Biochemist: Which surface does this 73-residue minibinder cover on its target, a thioredoxin-like fold domain-containing protein from Chloroflexota?

The target is: MANLLDDKIRQQIGEAFKELREPVQILFFGSKEQCEYCDDTLMLVEEVASLSEKLSVQAFDVDDDAEIAANYNVTLTPGLVIAGMDDDGPVDYGVRYAGIPSGHEFSSLIQDLILVSGRDSGLSPQTRDFLAGLKEPVMLQVFVTPT

The starting binder is: GYTYRVKLIPESDSLKDYTVKSQVKKDDNGNTVLKIEFFDKNGKEKADIEILLSGPDSPDAGSHEHVQTYRLF

Folding the sequences together gives this model.
């Protein structure tokens, strides 16, 4: 059942998740046919979500659920959308991962869950005012390649 | 170790009037963070963004290529 996280890591995550406030849903997008890391990624996010009642996972297949995948602009698998979960369903704040979020980036995933749960970007008022004054939203992509 | 490449979208619209600088650094707690700064044409800082890339206790081995995407708005 809980095989991907050792007890020490589970305890650390559980402590961090005391900061969770509002519900968050992890939208997982996989593919049944040609996705080497989809099963591992789903197991990982399900194990992480099991550590708090404020977290849930919903799994989709990019082919079977093509309309939903297109709605979220998910084209690569495994894909994750870290969404708020309000009374009307998932709310997309624009936080995404493509590829398996293990290793170094795992801490980033945990922090993003906490930030989305708090409904707070963590940006200064000056930065938020600047970004809101732009003609259109800005997307930041960080490409991480092992050396 | 890791190589980090940063891309902002859209590249050519409202952002063309600004200089964008990015740097990967260690913070005071040993975390690896991405710092992004926006400057106007006069060199005045208009925005400062920090993204956590990895924690100090994160293992280095076995990591795979991936992309993190954030809507800044």
């Amino acid at each position: 059942m809980a095989n991907l996280l050792d007890d020490k890591i589970r305890q650390q995550i559980g402590e961090a998740f005391k900061e969770l406030r509002e519900p968050v849903q992890i939208l997982f997008f996989g593919s049944k046919e040609q996705c080497e890391y989809c099963d591992d990624t789903l197991m990982l996010v399900e194990e992480v979500a099991s550590l708090s009642e404020k977290l849930s996972v919903q799994a989709f297949d990019v082919d079977d659920d093509a309309e939903i995948a297109a709605n979220y602009n998910v084209t690569l698998t495994p894909g994750l959308v870290i969404a708020g979960m309000d009374d009307d369903g998932p709310v997309d704040y624009g936080v995404r991962y493509a590829g398996i979020p293990s290793g170094h980036e795992f801490s980033s995933l945990i922090q993003d869950l906490i930030l989305v749960s708090g409904r707070d970007s963590g940006l200064s008022p000056q930065t938020r005012d600047f970004l809101a004054g732009l003609k259109e939203p800005v997307m930041l992509q960080v490409f991480v390649t092992p050396t | 170790g890791y190589t980090y490449r940063v891309k902002l979208i859209p590249e050519s619209d409202s952002l063309k009037d600004y200089t964008v600088k990015s740097q990967v650094k260690k913070d005071d707690n040993g975390n690896t963070v991405l710092k992004i700064e926006f400057f106007d044409k006069n060199g005045k800082e208009k925005a400062d963004i920090e993204i956590l890339l990895s924690g100090p206790d994160s293992p280095d081995a076995g990591s795979h290529e991936h992309v993190q995407t954030y809507r800044l708005f």

Structural biologist: These structures and outcomes are all computed, with nothing measured. The binder pairs its first and last strands with the target's C-terminal strand, Met139 to Pro146, and covers neighbouring helices around Ser108 and Phe130. Each round modifies the parent, meaning the best design so far.

Biochemist: Do Ser63Pro and His66Leu together help or harm binding?

Structural biologist: Neither, in the prediction, so the parent stays. Binder loop position 63 only grazes the target either way. Leu66, on the last strand, keeps the backbone hydrogen bond to target Val144 and trades packing there for Tyr97 and Pro101.

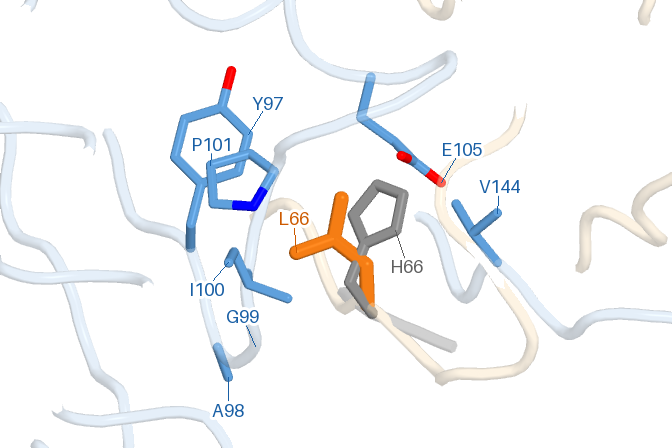
His66Leu is shown with the old side chain gray, the new one orange, and target residues including Tyr97, Pro101 and Val144 blue. Dashes in these pictures mark polar contacts in a single prediction; the discussion ignores those that don't recur across predictions.

Biochemist: Lys46Leu with Val67Ile: gain, loss or wash?

Structural biologist: A predicted wash, so neither is kept. Both strand positions retain their partners, 46 lying against target Phe130 and 67 against Phe143, with backbone hydrogen bonds intact.

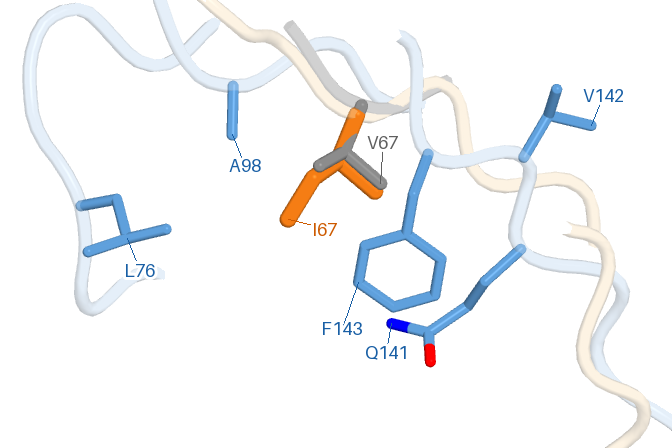
Val67Ile is shown with target Ala98 and Phe143.

Biochemist: How do Arg5Thr and Ala47His affect the favourability of binding?

Structural biologist: It goes down in the model, and both are dropped. The binder's shorter Thr5 loses packing on target Phe143. Bulkier His47 swaps target Thr127 for Gln126, while neighbouring backbone hydrogen bonds to Gln126 disappear. Either substitution could be responsible.

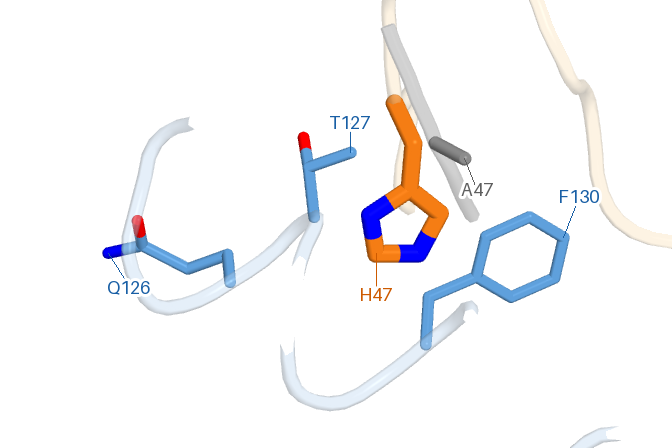
Ala47His is shown with target Gln126, Thr127 and Phe130.

Biochemist: Would His66Leu alone bind better or worse than the parent?

Structural biologist: About the same, by prediction, so histidine stays. Leucine again reaches target Tyr97 and Pro101 while preserving the strand pairing, apparently an even exchange for the packing on Val144.

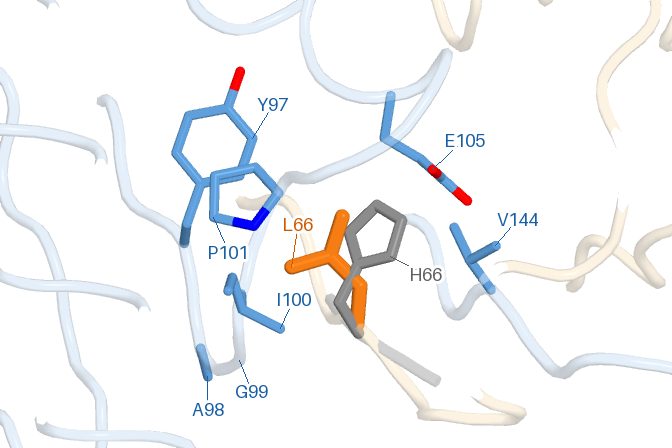
His66Leu appears with target Tyr97, Pro101 and Val144.

Biochemist: What is the expected outcome of Ile36Gln?

Structural biologist: Probably diminished binding, so it is discarded. Ile36, on the binder's third strand, rests against target Leu140, which glutamine hardly reaches. A polar amide is likely a poor partner for that hydrophobic side chain.

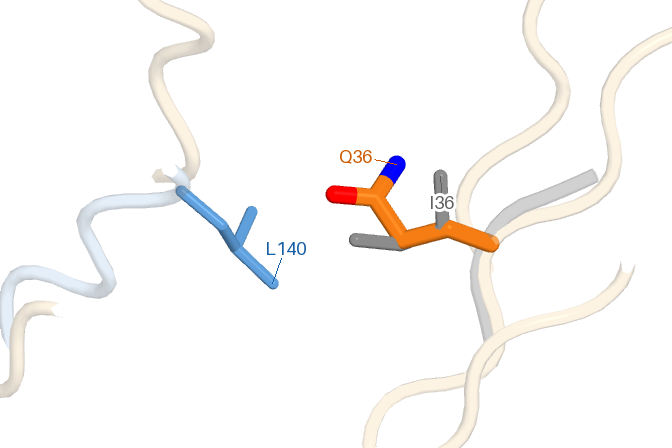
Ile36Gln is shown with target Leu140.

Biochemist: Is Phe73Asn bad news for binding?

Structural biologist: No, the prediction is good news, and this becomes the parent. The binder's terminal phenylalanine lies against target Leu131 and Ala132. Asparagine keeps the Leu131 contact, adds Pro137, and hydrogen-bonds to the target backbone at Glu136 and Val138. Its amide seems to suit that loop's available peptide groups.

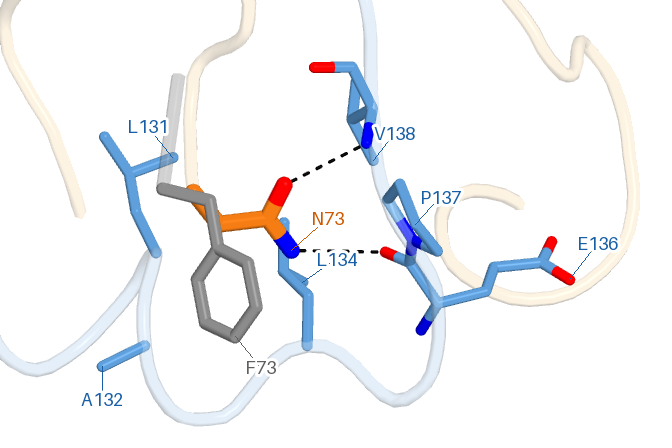
Phe73Asn is shown with target Leu131, Glu136, Pro137 and Val138.

Biochemist: Tell me plainly whether Asp57Leu with Pro59Leu helps or harms.

Structural biologist: It helps predicted binding, and both carry forward. Neither original loop residue has a steady partner. Now binder Leu57 nestles against target Gln12, Phe106, Ser107 and Ile110, and binder Leu59 against target Leu5, Ile9, Leu44 and Phe106. Their backbones hydrogen-bond to target Ser107 and Ser102, respectively. Covering this largely hydrophobic patch plausibly explains the gain, though the credit cannot be divided.

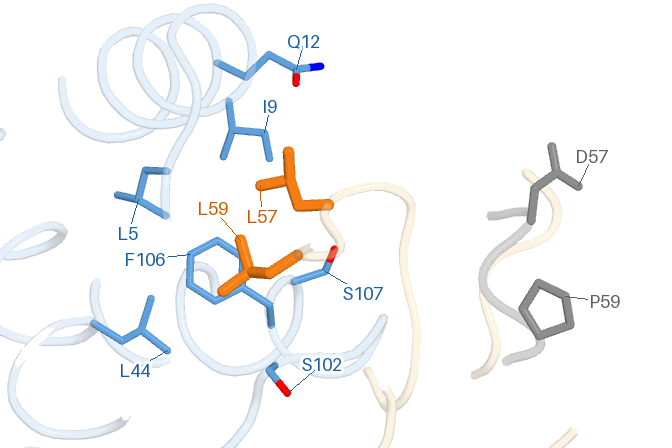
Asp57Leu and Pro59Leu appear with target Ile9, Leu44 and Phe106, with the old binder laid onto the new pose.

Biochemist: A quick check on Lys46Leu with His66Leu: gain, loss or wash?

Structural biologist: A computed wash, leaving the parent unchanged. Binder Leu46 meets target Phe130 as lysine does, perhaps because lysine's hydrocarbon stem already suffices. Binder Leu66 repeats its earlier exchange of contacts.

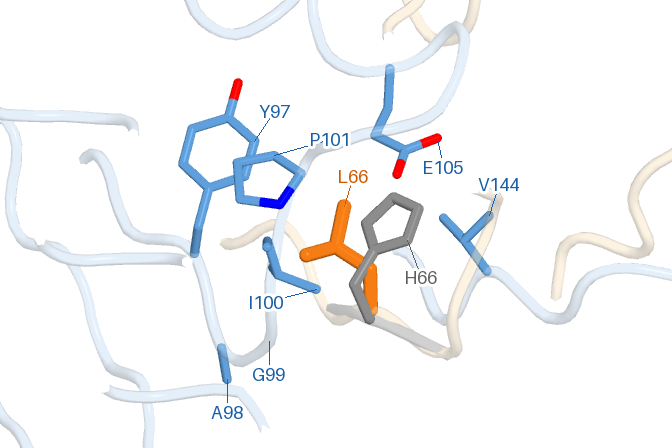
His66Leu is drawn with target Tyr97, Gly99 and Glu105.

Biochemist: What does Gln68Ala do to the favourability of binding?

Structural biologist: It is essentially unaffected in the model, and glutamine stays. Alanine loses the hydrogen bond to target Ser108 but retains contact with Tyr97 and backbone pairing with Val142. That side-chain bond therefore looks dispensable.

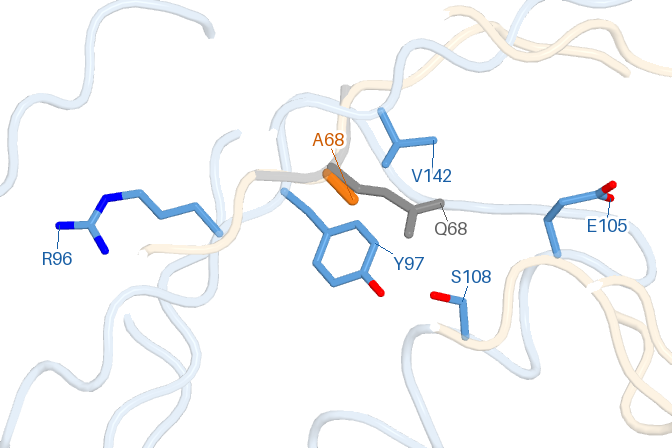
Gln68Ala is shown with target Tyr97, Ser108 and Val142.

Biochemist: Would Leu53Phe with Glu65Asp bind better or worse than the parent?

Structural biologist: Worse, by prediction, so both are dropped. On the binder's fourth strand, Phe53 contacts target Val144 instead of Val142, while loop position 65 still touches target Thr145. The ring may disturb the packing, but this round doesn't isolate it.

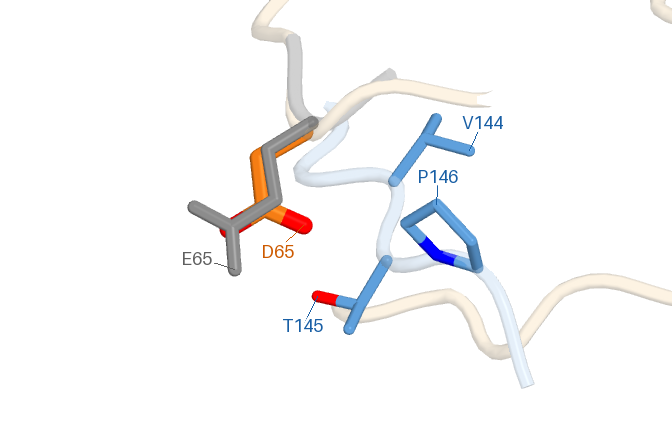
Glu65Asp is shown with target Val144, Thr145 and Pro146.

Biochemist: What should we expect from Leu34Lys with Arg71Glu?

Structural biologist: Greatly diminished predicted binding, and neither is kept. Binder position 34 loses its contact with target Leu140. At binder position 71, glutamate gives up arginine's hydrogen bond to the target's Asp92 backbone and its packing against Tyr93 and Met139. A charge beside a hydrophobic patch and a carboxylate near an aspartate could both cost.

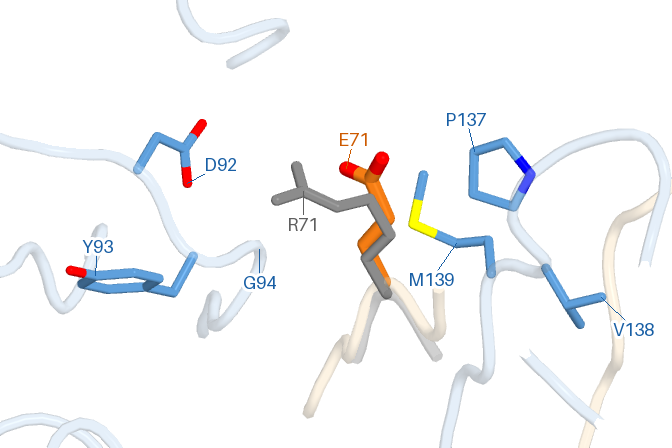
Arg71Glu is shown with target Asp92, Tyr93 and Met139.

Biochemist: Are Leu57Phe and Gln68Arg bad news?

Structural biologist: Neither good nor bad in the model, so the parent stands. Binder Phe57 keeps leucine's partners and adds target Ile13 and Ala16, while binder Arg68 preserves a hydrogen bond to target Ser108. Both seem to fit, but extra contact brings no evident benefit.

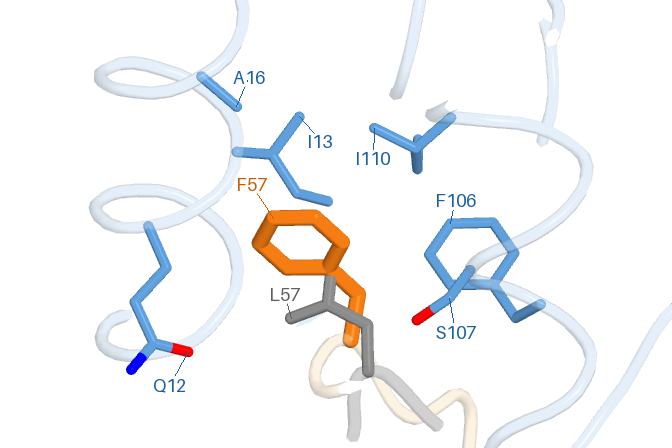
Leu57Phe is shown with target Ile13, Ala16 and Phe106.

Biochemist: Do Ser54Gly and Val67Ile help or harm?

Structural biologist: They help predicted binding, and both join the parent. Binder Ile67 adds packing against target Ala98. Position 54 only brushes the target before and after, but nearby binder Ser58 gains a hydrogen bond to the backbone of target Gly103. Since Val67Ile brings no gain alongside Lys46Leu, glycine may be letting the adjoining loop settle, although neither substitution is tested alone.

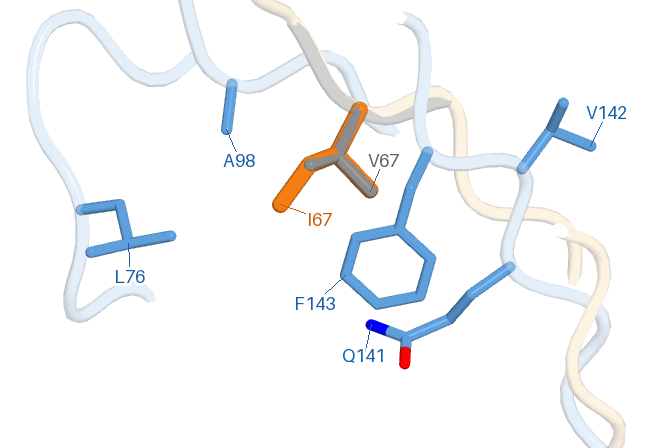
Val67Ile appears with target Leu76, Ala98 and Phe143.

Biochemist: Val6Gln with His66Tyr: gain, loss or wash?

Structural biologist: A predicted loss, so both are discarded. Binder position 6 remains at the fringe of the interface, and Tyr66 keeps histidine's partners. Some packing shifts elsewhere, but the contacts offer no clear explanation.

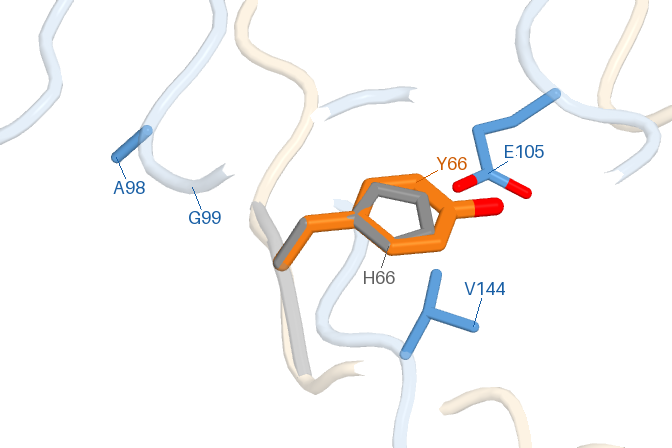
His66Tyr is shown with target Gly99, Glu105 and Val144.

Biochemist: How does the favourability of binding respond to Tyr4Leu with Ile9Lys?

Structural biologist: It falls in the model, and the parent stays. On the binder's first strand, Leu4 still touches target Val144 but cannot make tyrosine's hydrogen bond to His104. Binder Lys9 keeps isoleucine's contacts with target Met139 and Gln141. The missing hydroxyl may matter, as may lysine's lower strand propensity.

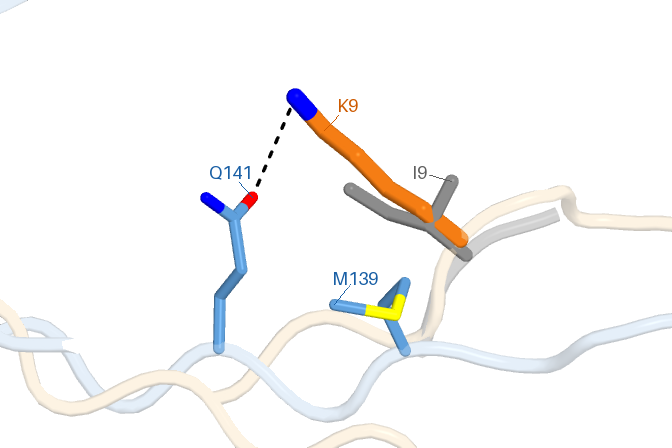
Ile9Lys is shown with target Met139 and Gln141.

Biochemist: Would Lys7Ala bind better or worse than the parent?

Structural biologist: About the same, by prediction, and it isn't adopted. Alanine loses packing against target Phe143 but still pairs with Gln141, suggesting that the backbone does the main work at this strand position.

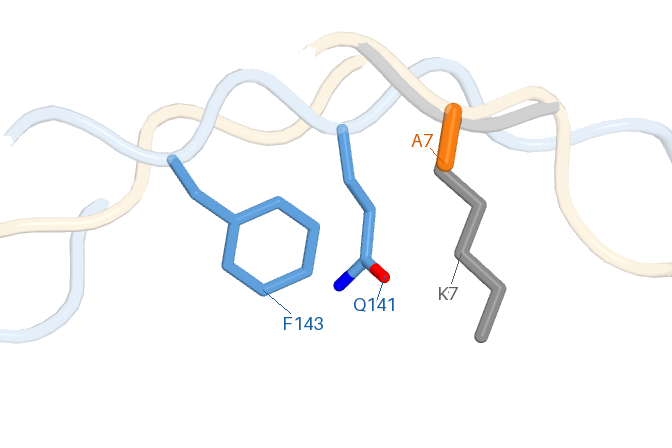
Lys7Ala is shown with target Gln141 and Phe143.

Biochemist: What is the expected outcome of Leu59Val with Glu65Met?

Structural biologist: Much weaker predicted binding, so both are rejected. The binder shifts on the target. Its residue 59 leaves the patch around target Phe106 for Val95, and its residue 65 moves from target Thr145 to Leu131, Val138 and Leu140. Shorter, branched valine may anchor the loop poorly, or methionine may favour another site.

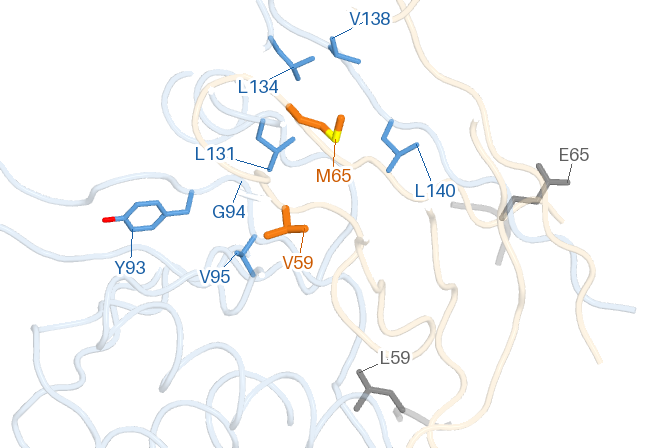
Leu59Val and Glu65Met appear with target Val95, Leu131 and Leu140, with the old binder laid onto the new pose.

Biochemist: Which design comes out best overall?

Structural biologist: The one carrying Ser54Gly, Asp57Leu, Pro59Leu, Val67Ile and Phe73Asn. It is predicted to be far better than the start, with a confidently modelled interface.

Its sequence is: GYTYRVKLIPESDSLKDYTVKSQVKKDDNGNTVLKIEFFDKNGKEKADIEILLGGPLSLDAGSHEHIQTYRLN

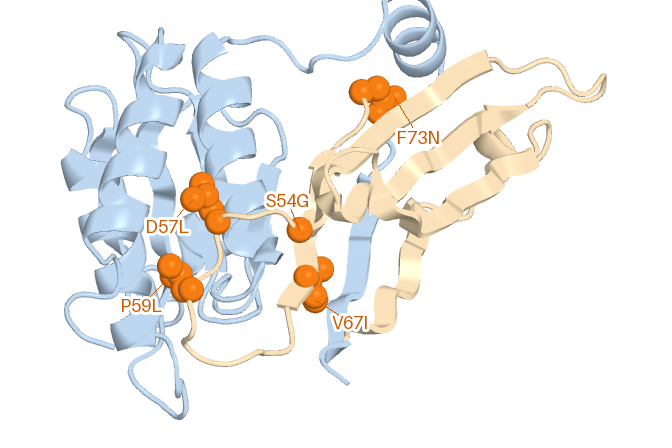
The final complex has the target pale blue, the binder pale orange, and side chains that differ from the start as orange spheres.

Biochemist: So what does this target want from a binder?

Structural biologist: The predictions favour backbone pairing along both sides of the target's C-terminal strand, through binder residues 3 to 9 and 66 to 72. Within those stretches, positions 7 and 68 tolerate alanine, and 66 tolerates leucine.

On that framework, they favour leucines at binder positions 57 and 59 to cover the patch around target Phe106, with phenylalanine also tolerated at 57. They prefer asparagine at binder position 73, where it can hydrogen-bond to the target's loop backbone, and glycine at 54 together with isoleucine at 67.

They also favour keeping binder positions 34 and 36 hydrophobic against target Leu140, so avoid polar or charged groups there. Reversing the charge of binder Arg71, shortening Leu59, replacing Tyr4 with leucine and enlarging Ala47 or Leu53 all look risky too, although those warnings, like the one for position 34, come from paired substitutions.